# Side-chain replacements in a minibinder against a Blautia wexlerae BspA family protein

A site that mixes exposed hydrocarbon with polar loops poses a chemical problem: a binder must cover the nonpolar side chains while supplying partners for any polar groups it buries. The target here, a BspA family leucine-rich repeat surface protein from Blautia wexlerae, presented such a site. All structures and binding outcomes below were computed, not measured.

Target sequence: MYILTSEELTELICPFDTSKVTDMYGMFSMLPKLTSLDLSTFNTSKVKDMGDMFEDSYNLTRLKLGAKFVFVGSNYHLPRGTWYASDGTAYTSNGYSCTIPNNKADTYIRK

Starting binder, 63 residues: MKKRKFKNKIDEKIFFEVRAKIWAASGLFETVEEYKEFLKDYEIDDDVKEKAIEIFKYYLELR

Predicted complex (target, then binder):
Amino acid sequence: MYILTSEELTELICPFDTSKVTDMYGMFSMLPKLTSLDLSTFNTSKVKDMGDMFEDSYNLTRLKLGAKFVFVGSNYHLPRGTWYASDGTAYTSNGYSCTIPNNKADTYIRK
Amino acid sequence: MKKRKFKNKIDEKIFFEVRAKIWAASGLFETVEEYKEFLKDYEIDDDVKEKAIEIFKYYLELR
């Protein structure tokens, strides 16, 4: 299945109740202009499929996560690079998965 | 474009509500009617479709 892209979207805030969601496959895929994503209200504790969640959203450089966000699997495709927490701690993404900690409310900036 | 099949109603609902906001800001649609025509490519429950259109219209008007 192909997910239709967005040519104009640069910043997205997602104030949705995801506490019962099990499938987030491709949810933010193919957003080439997206640079900032706020998922601070996301609860992914029941998510079973996070594949391609960020695939082809290659300009994403700011990701805000909440205390209930857990990365699931190894194929969500967070853009490759170094992601810095607000305290300056460096985490890495290899373009498939990342070392950003689970269950930690923070904002991560890729440089 | 191939239709996506969801295992349950909550997953379907959240996917389309999130994407409705994204698609309203996308620059790909000028009217609600264009969006409705686009949604015909998806296998989507009527109540989920109605909510997605409501969200799309709200954010389209904010654009």

In the starting model, the binder's first helix laid V18 and I22 against a nonpolar patch that included target F16, F28 and L31. Binder R4 and D11 met the loop bearing target T22 and D23. Each trial was compared with the template, the best design up to that point. Residues belong to the binder unless marked as the target's.

## Trial 1: K13V, V18T, I22V

The calculation strongly disfavored K13V, V18T and I22V together, and gave no reliable pose. K13 had lacked a steady partner, but V18 had covered target F16, M27 and F28, and I22 target L9, L12, F28 and L31. Adding a hydroxyl while removing a carbon plausibly weakened this nonpolar center.

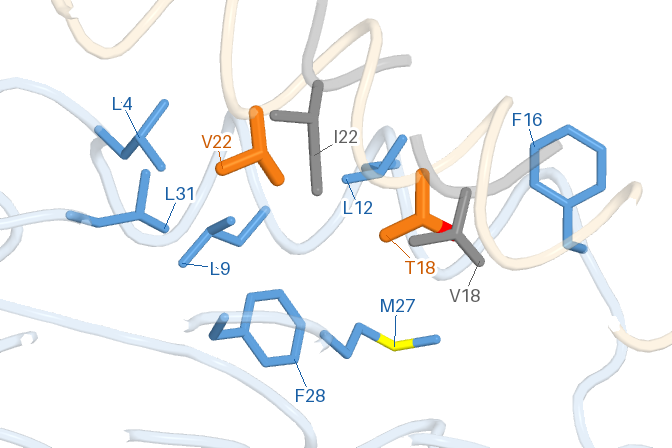
I22V and V18T near target F16, F28 and L31, with old side chains gray, new ones orange and target residues blue. Throughout, dashed lines are the polar contacts of just the one model drawn; the text goes by what most predictions agree on, which may be fewer bonds.

## Trial 2: E17Y, V18T, W23L

With E17Y, V18T and W23L, the modelled interface deteriorated sharply. In a shifted pose, Y17 still met target F16, and L23 reached target L31. T18, however, retained only target F28 among valine's partners, suggesting that a polar group fitted poorly there.

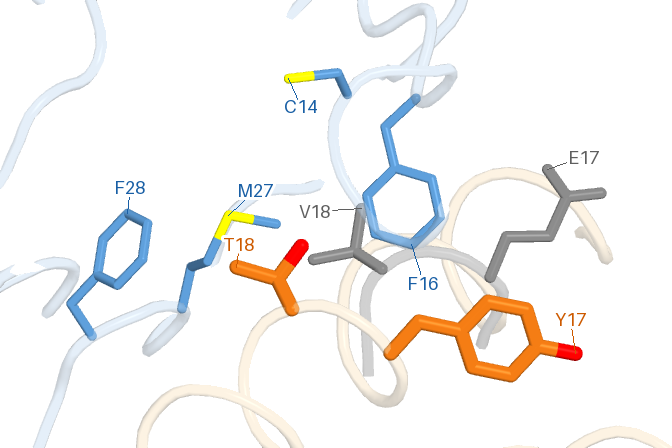
V18T and E17Y beside target F16, M27 and F28.

## Trial 3: K3L, R19W

K3L with R19W was disfavored by the calculation. Position 3 only grazed the target either way. R19 had hydrogen-bonded to the backbone of target L4, M27 and S29. Tryptophan kept the bond to target M27 and touched target I3 and L31, apparently a poor exchange for arginine's several donors.

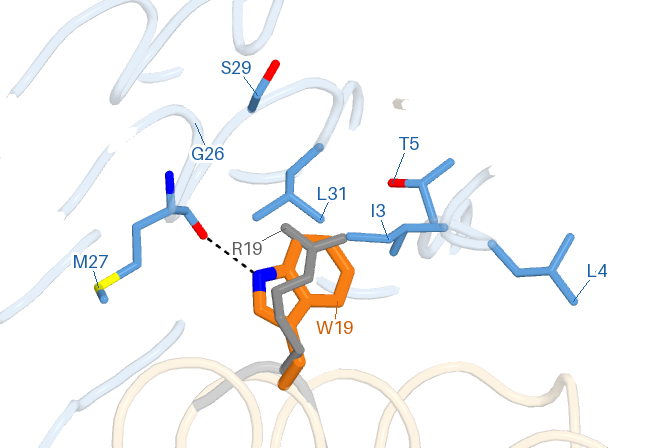
R19W among target I3, L4, M27, S29 and L31.

## Trial 4: V18M, A25L, S26A

V18M, A25L and S26A caused a large deterioration of the modelled interface, leaving its placement uncertain. Longer side chains may have crowded V18's patch or the space where A25 brushed target S6, E8 and L9. S26, which had rested on target S6, also lost its hydroxyl.

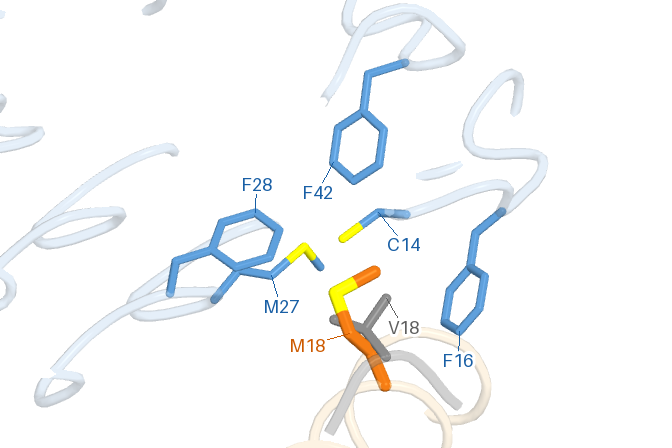
V18M with target F16, M27, F28 and F42.

## Trial 5: D11E, V18F

D11E and V18F were heavily disfavored, and no dependable pose emerged. D11 had hydrogen-bonded to target T22 and to the backbone of target T22 and D23. Glutamate could have overreached these partners, or phenylalanine overfilled the space at position 18.

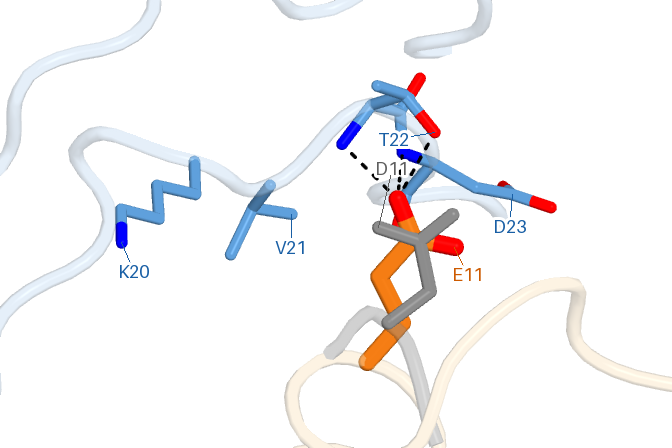
D11E beside target T22 and D23.

## Trial 6: E17D, Y42R

Under E17D and Y42R, the modelled interface deteriorated greatly. D17 still touched target F16, R42 lost a marginal contact with target Y2, and S26 lost its backbone bond to target E7. These small changes did not explain so large a decline, although aspartate's poor helix propensity may have contributed.

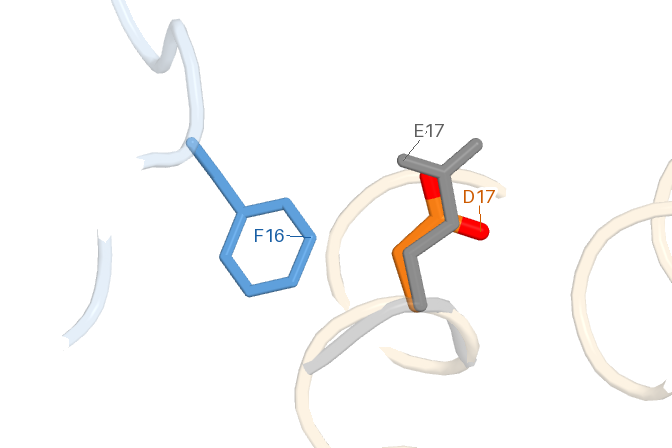
E17D next to target F16.

## Trial 7: I10S, D11N

The pair I10S and D11N was strongly disfavored and could not be placed with confidence. Serine removed the hydrocarbon that had lain against target K20 and V21. Asparagine preserved aspartate's size but swapped an acceptor oxygen for a donor group, perhaps mismatching the target's backbone NH groups.

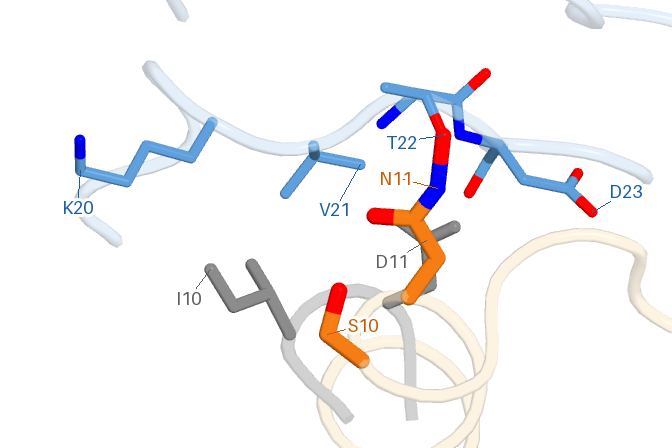
D11N and I10S along target K20, V21, T22 and D23.

## Trial 8: N8H, D11N, A25I

N8H, D11N and A25I likewise brought a steep deterioration, with no trustworthy model of the complex. N8 and A25 had only skimmed the target. The recurrence of D11N hinted that the carboxylate mattered despite the like charge of nearby target D23, though added bulk at position 25 was another possible cause.

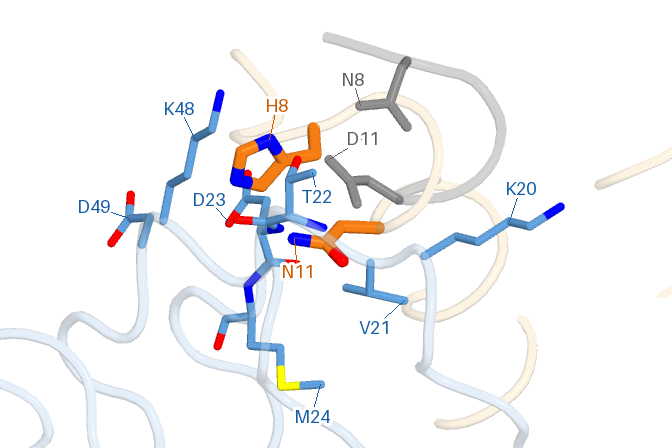
D11N and N8H near target T22 and D23, with the variant laid onto the earlier design's pose.

## Trial 9: D11S, E17D, R19S

The calculation disfavored D11S, E17D and R19S by a wide margin, and the pose was unresolved. Serines were probably too short to reproduce the backbone bonds of D11 and R19, and E17D had already appeared in a disfavored variant.

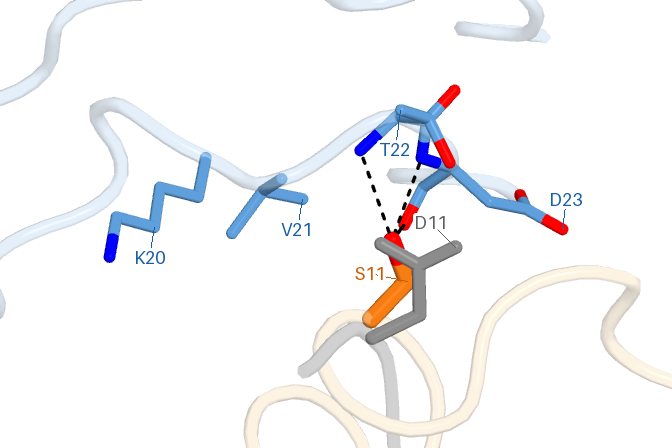
D11S facing target T22 and D23.

## Trial 10: I10V, K21I, F29V

The modelled interface deteriorated with I10V, K21I and F29V. I21 still lay against target L12 and F16 but had no amine to bond with the backbone of target I13. V10 lost target V21, and V29 lost a faint contact with target L4. The pose also moved, obscuring each replacement's share.

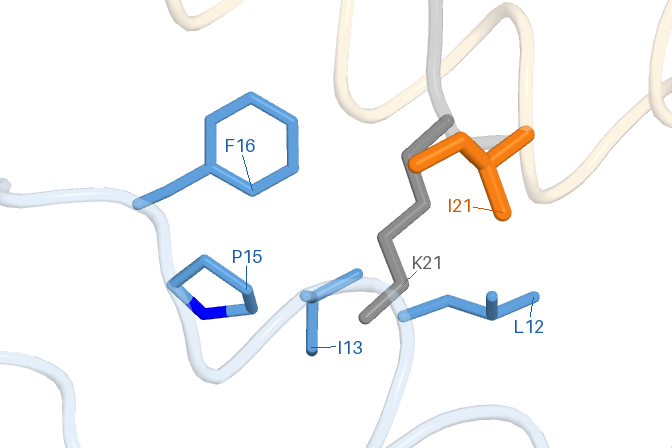
K21I with target L12, I13 and F16.

## Trial 11: L28D, F29L, F38Y

L28D, F29L and F38Y were favored by the calculation, and this variant became the template. L28 and F38 had leaned on target L4. In the new pose, D28 lay along target L31, P32 and K33 and hydrogen-bonded to the backbone of target K33, while L29 and Y38 had no steady partners. F15 gained target M27, and F6 gained target D23. A carboxylate beside a lysine-bearing loop offered a plausible explanation, but L28D was not tested alone.

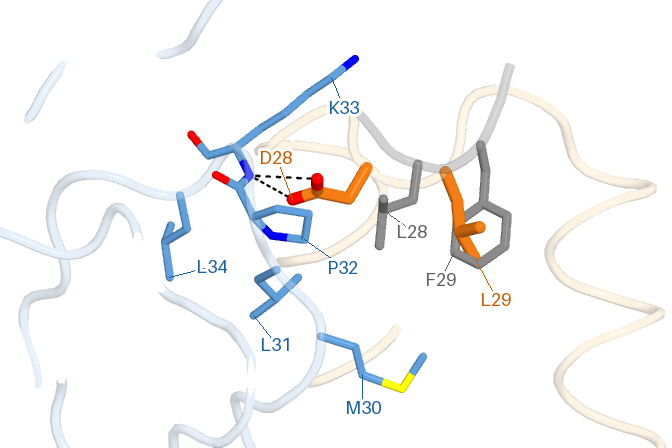
L28D and F29L near target L31, P32 and K33, with the old binder laid onto the new pose.

## Trial 12: F15Y, G27N

On this template, F15Y with G27N was disfavored. Y15 kept the contact with target M27, but N27 met target E8 in place of glycine's backbone bond to target K33, and the pose shifted. The loop may have depended on glycine's conformational freedom.

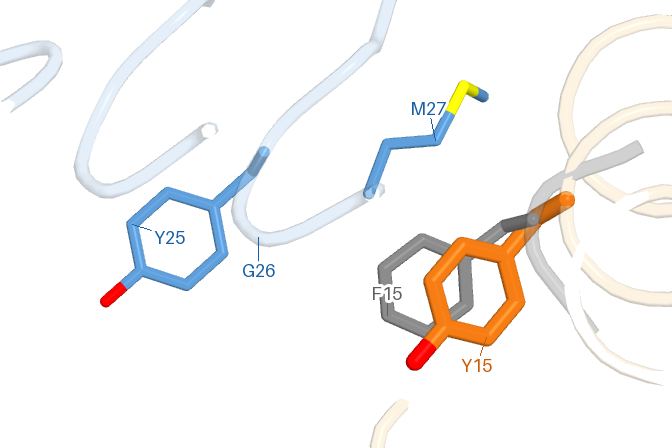
F15Y beside target Y25, G26 and M27.

## Trial 13: F6I, I10V, I22V

F6I, I10V and I22V left the modelled interface essentially unchanged, and the template was retained. I6 lost target D23, V10 kept target K20, and V22 touched target F28 and L31 where isoleucine had touched target L31 and L34. Smaller nonpolar residues thus seemed tolerable here, cautioning against blaming I22V for trial 1.

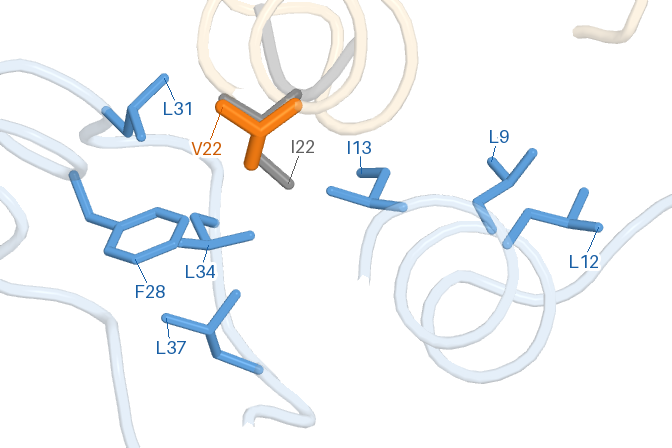
I22V among target F28, L31 and L34.

## Trial 14: R4W, D11L, A25M

R4W, D11L and A25M were severely disfavored, yielding no credible pose. Tryptophan could not form R4's salt bridge with target D23, nor leucine D11's hydrogen bonds, so the polar anchorage was presumably lost. Methionine also added bulk where A25 had met target L4.

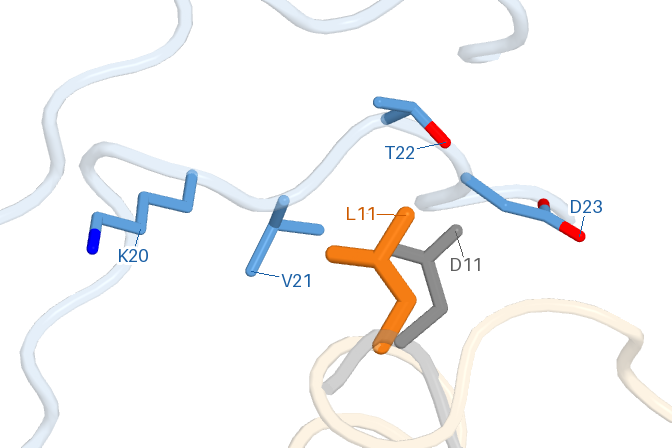
D11L near target T22 and D23, with the variant laid onto the earlier design's pose.

## Trial 15: R4N, F6H, D11S

A large deterioration of the modelled interface followed R4N, F6H and D11S. The binder shifted, N4 and S11 made no lasting contacts, and H6 merely brushed target Y25. E30 also lost its salt bridge with target K33. Polarity alone seemed insufficient without the original reach and charge.

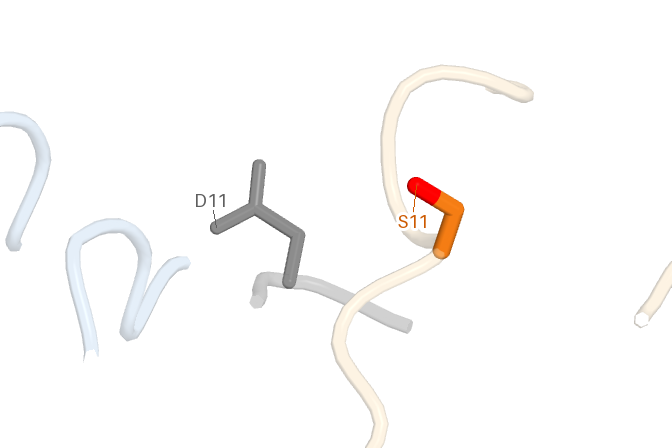
D11S, with the old binder laid onto the new pose and no target residue close enough to be drawn.

## Trial 16: I10D, F15E

The calculation strongly disfavored I10D with F15E and settled on no convincing pose. Both put carboxylates where hydrocarbon had met the target, at its K20 and M27 respectively. Burying charge against methionine would be costly, and any attraction to the lysine apparently did not compensate.

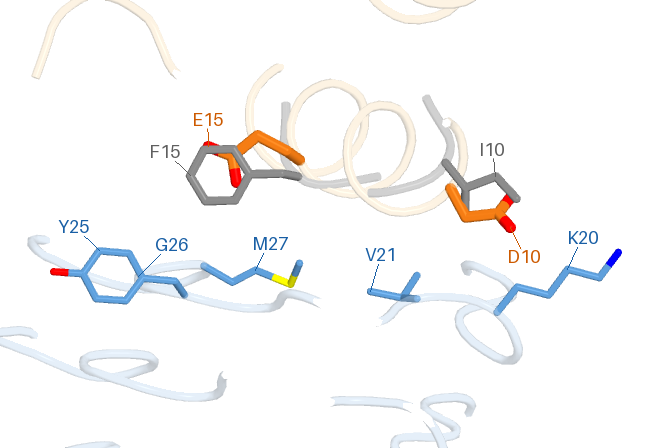
F15E and I10D near target K20, Y25 and M27.

## Trial 17: R19Y, Y59F

With R19Y and Y59F, the modelled interface deteriorated drastically and the pose became indeterminate. R19 had bonded to the backbone of target G26, M27 and S29, an arrangement that tyrosine's lone hydroxyl was unlikely to reproduce. Y59, which had rested on target L12, simultaneously lost its hydroxyl.

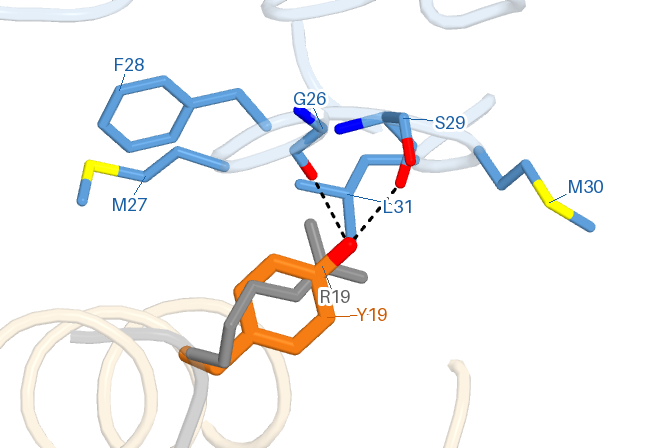
R19Y beside target G26, M27 and S29.

## Trial 18: F6L, N8R, D28E

F6L, N8R and D28E were disfavored by a large margin, with no reliable placement. F6 had proved replaceable in trial 13, and N8 only grazed target T22. Glutamate may have overshot D28's bond to the backbone of target K33, although the bulk and charge of R8 could also have interfered.

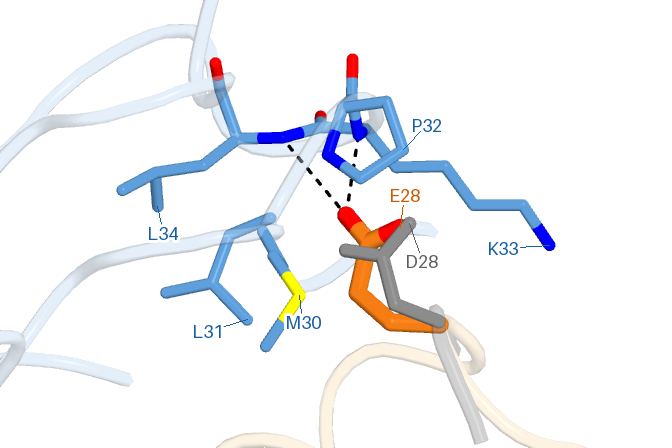
D28E along target L31, P32 and K33.

## Trial 19: E17Y, W23L

The modelled interface improved with E17Y and W23L, and both were kept. Y17 offered an aromatic ring to target F16, probably a better match than glutamate. L23 retained target L31 but gave up tryptophan's bond to the backbone of target M30. As the pose adjusted, V18 reached target F42, I22 target L37, and S26 target L34. The same pair had been disfavored alongside V18T in trial 2, which pointed to threonine as the liability, although the templates differed.

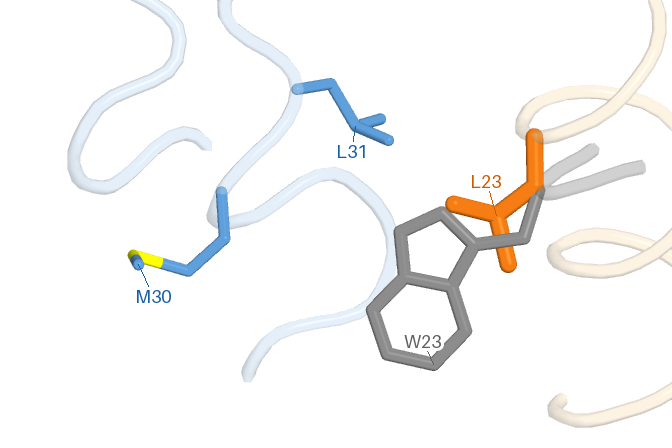
W23L next to target M30 and L31.

## The resulting design

The best design came from trial 19 and carried E17Y, W23L, L28D, F29L and F38Y. The calculation greatly favored it over the starting binder and modelled its interface with confidence.

Final sequence: MKKRKFKNKIDEKIFFYVRAKILAASGDLETVEEYKEYLKDYEIDDDVKEKAIEIFKYYLELR

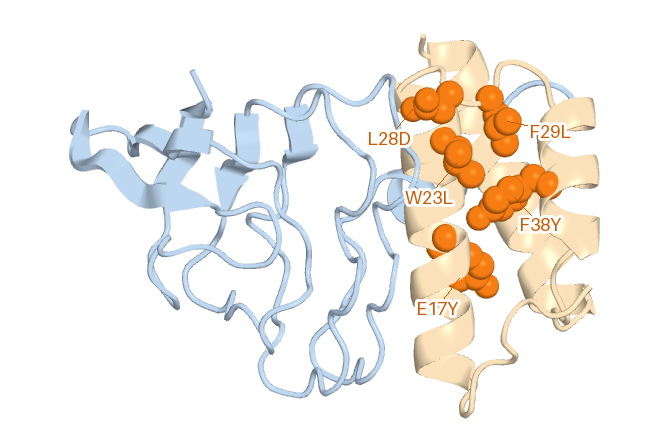
The whole final complex, with the target pale blue, the binder pale orange and side chains differing from the start as orange spheres.

## What the predictions favor

The predictions favored a nonpolar helix face over target F16, M27, F28 and L31: compact valine at position 18, isoleucine or valine at 22, rings at 15 and 17, and leucine at 23. Hydrocarbon at position 10 met target K20. From the third helix, K51, I55, Y58 and Y59 covered target L12.

Around this center, they favored polar groups of specific length and charge, largely bonded to target backbone. R4 paired with target D23, D11 with target T22, and R19 with the backbone of target G26, M27 and S29. G27, D28 and E30 engaged target K33.

Changes to avoid included replacing D11 or R19, making position 18 polar or larger, placing charge at positions 10 and 15, and enlarging A25, G27 or D28. Because replacements always came in groups, these preferences remained inferences about predicted binding.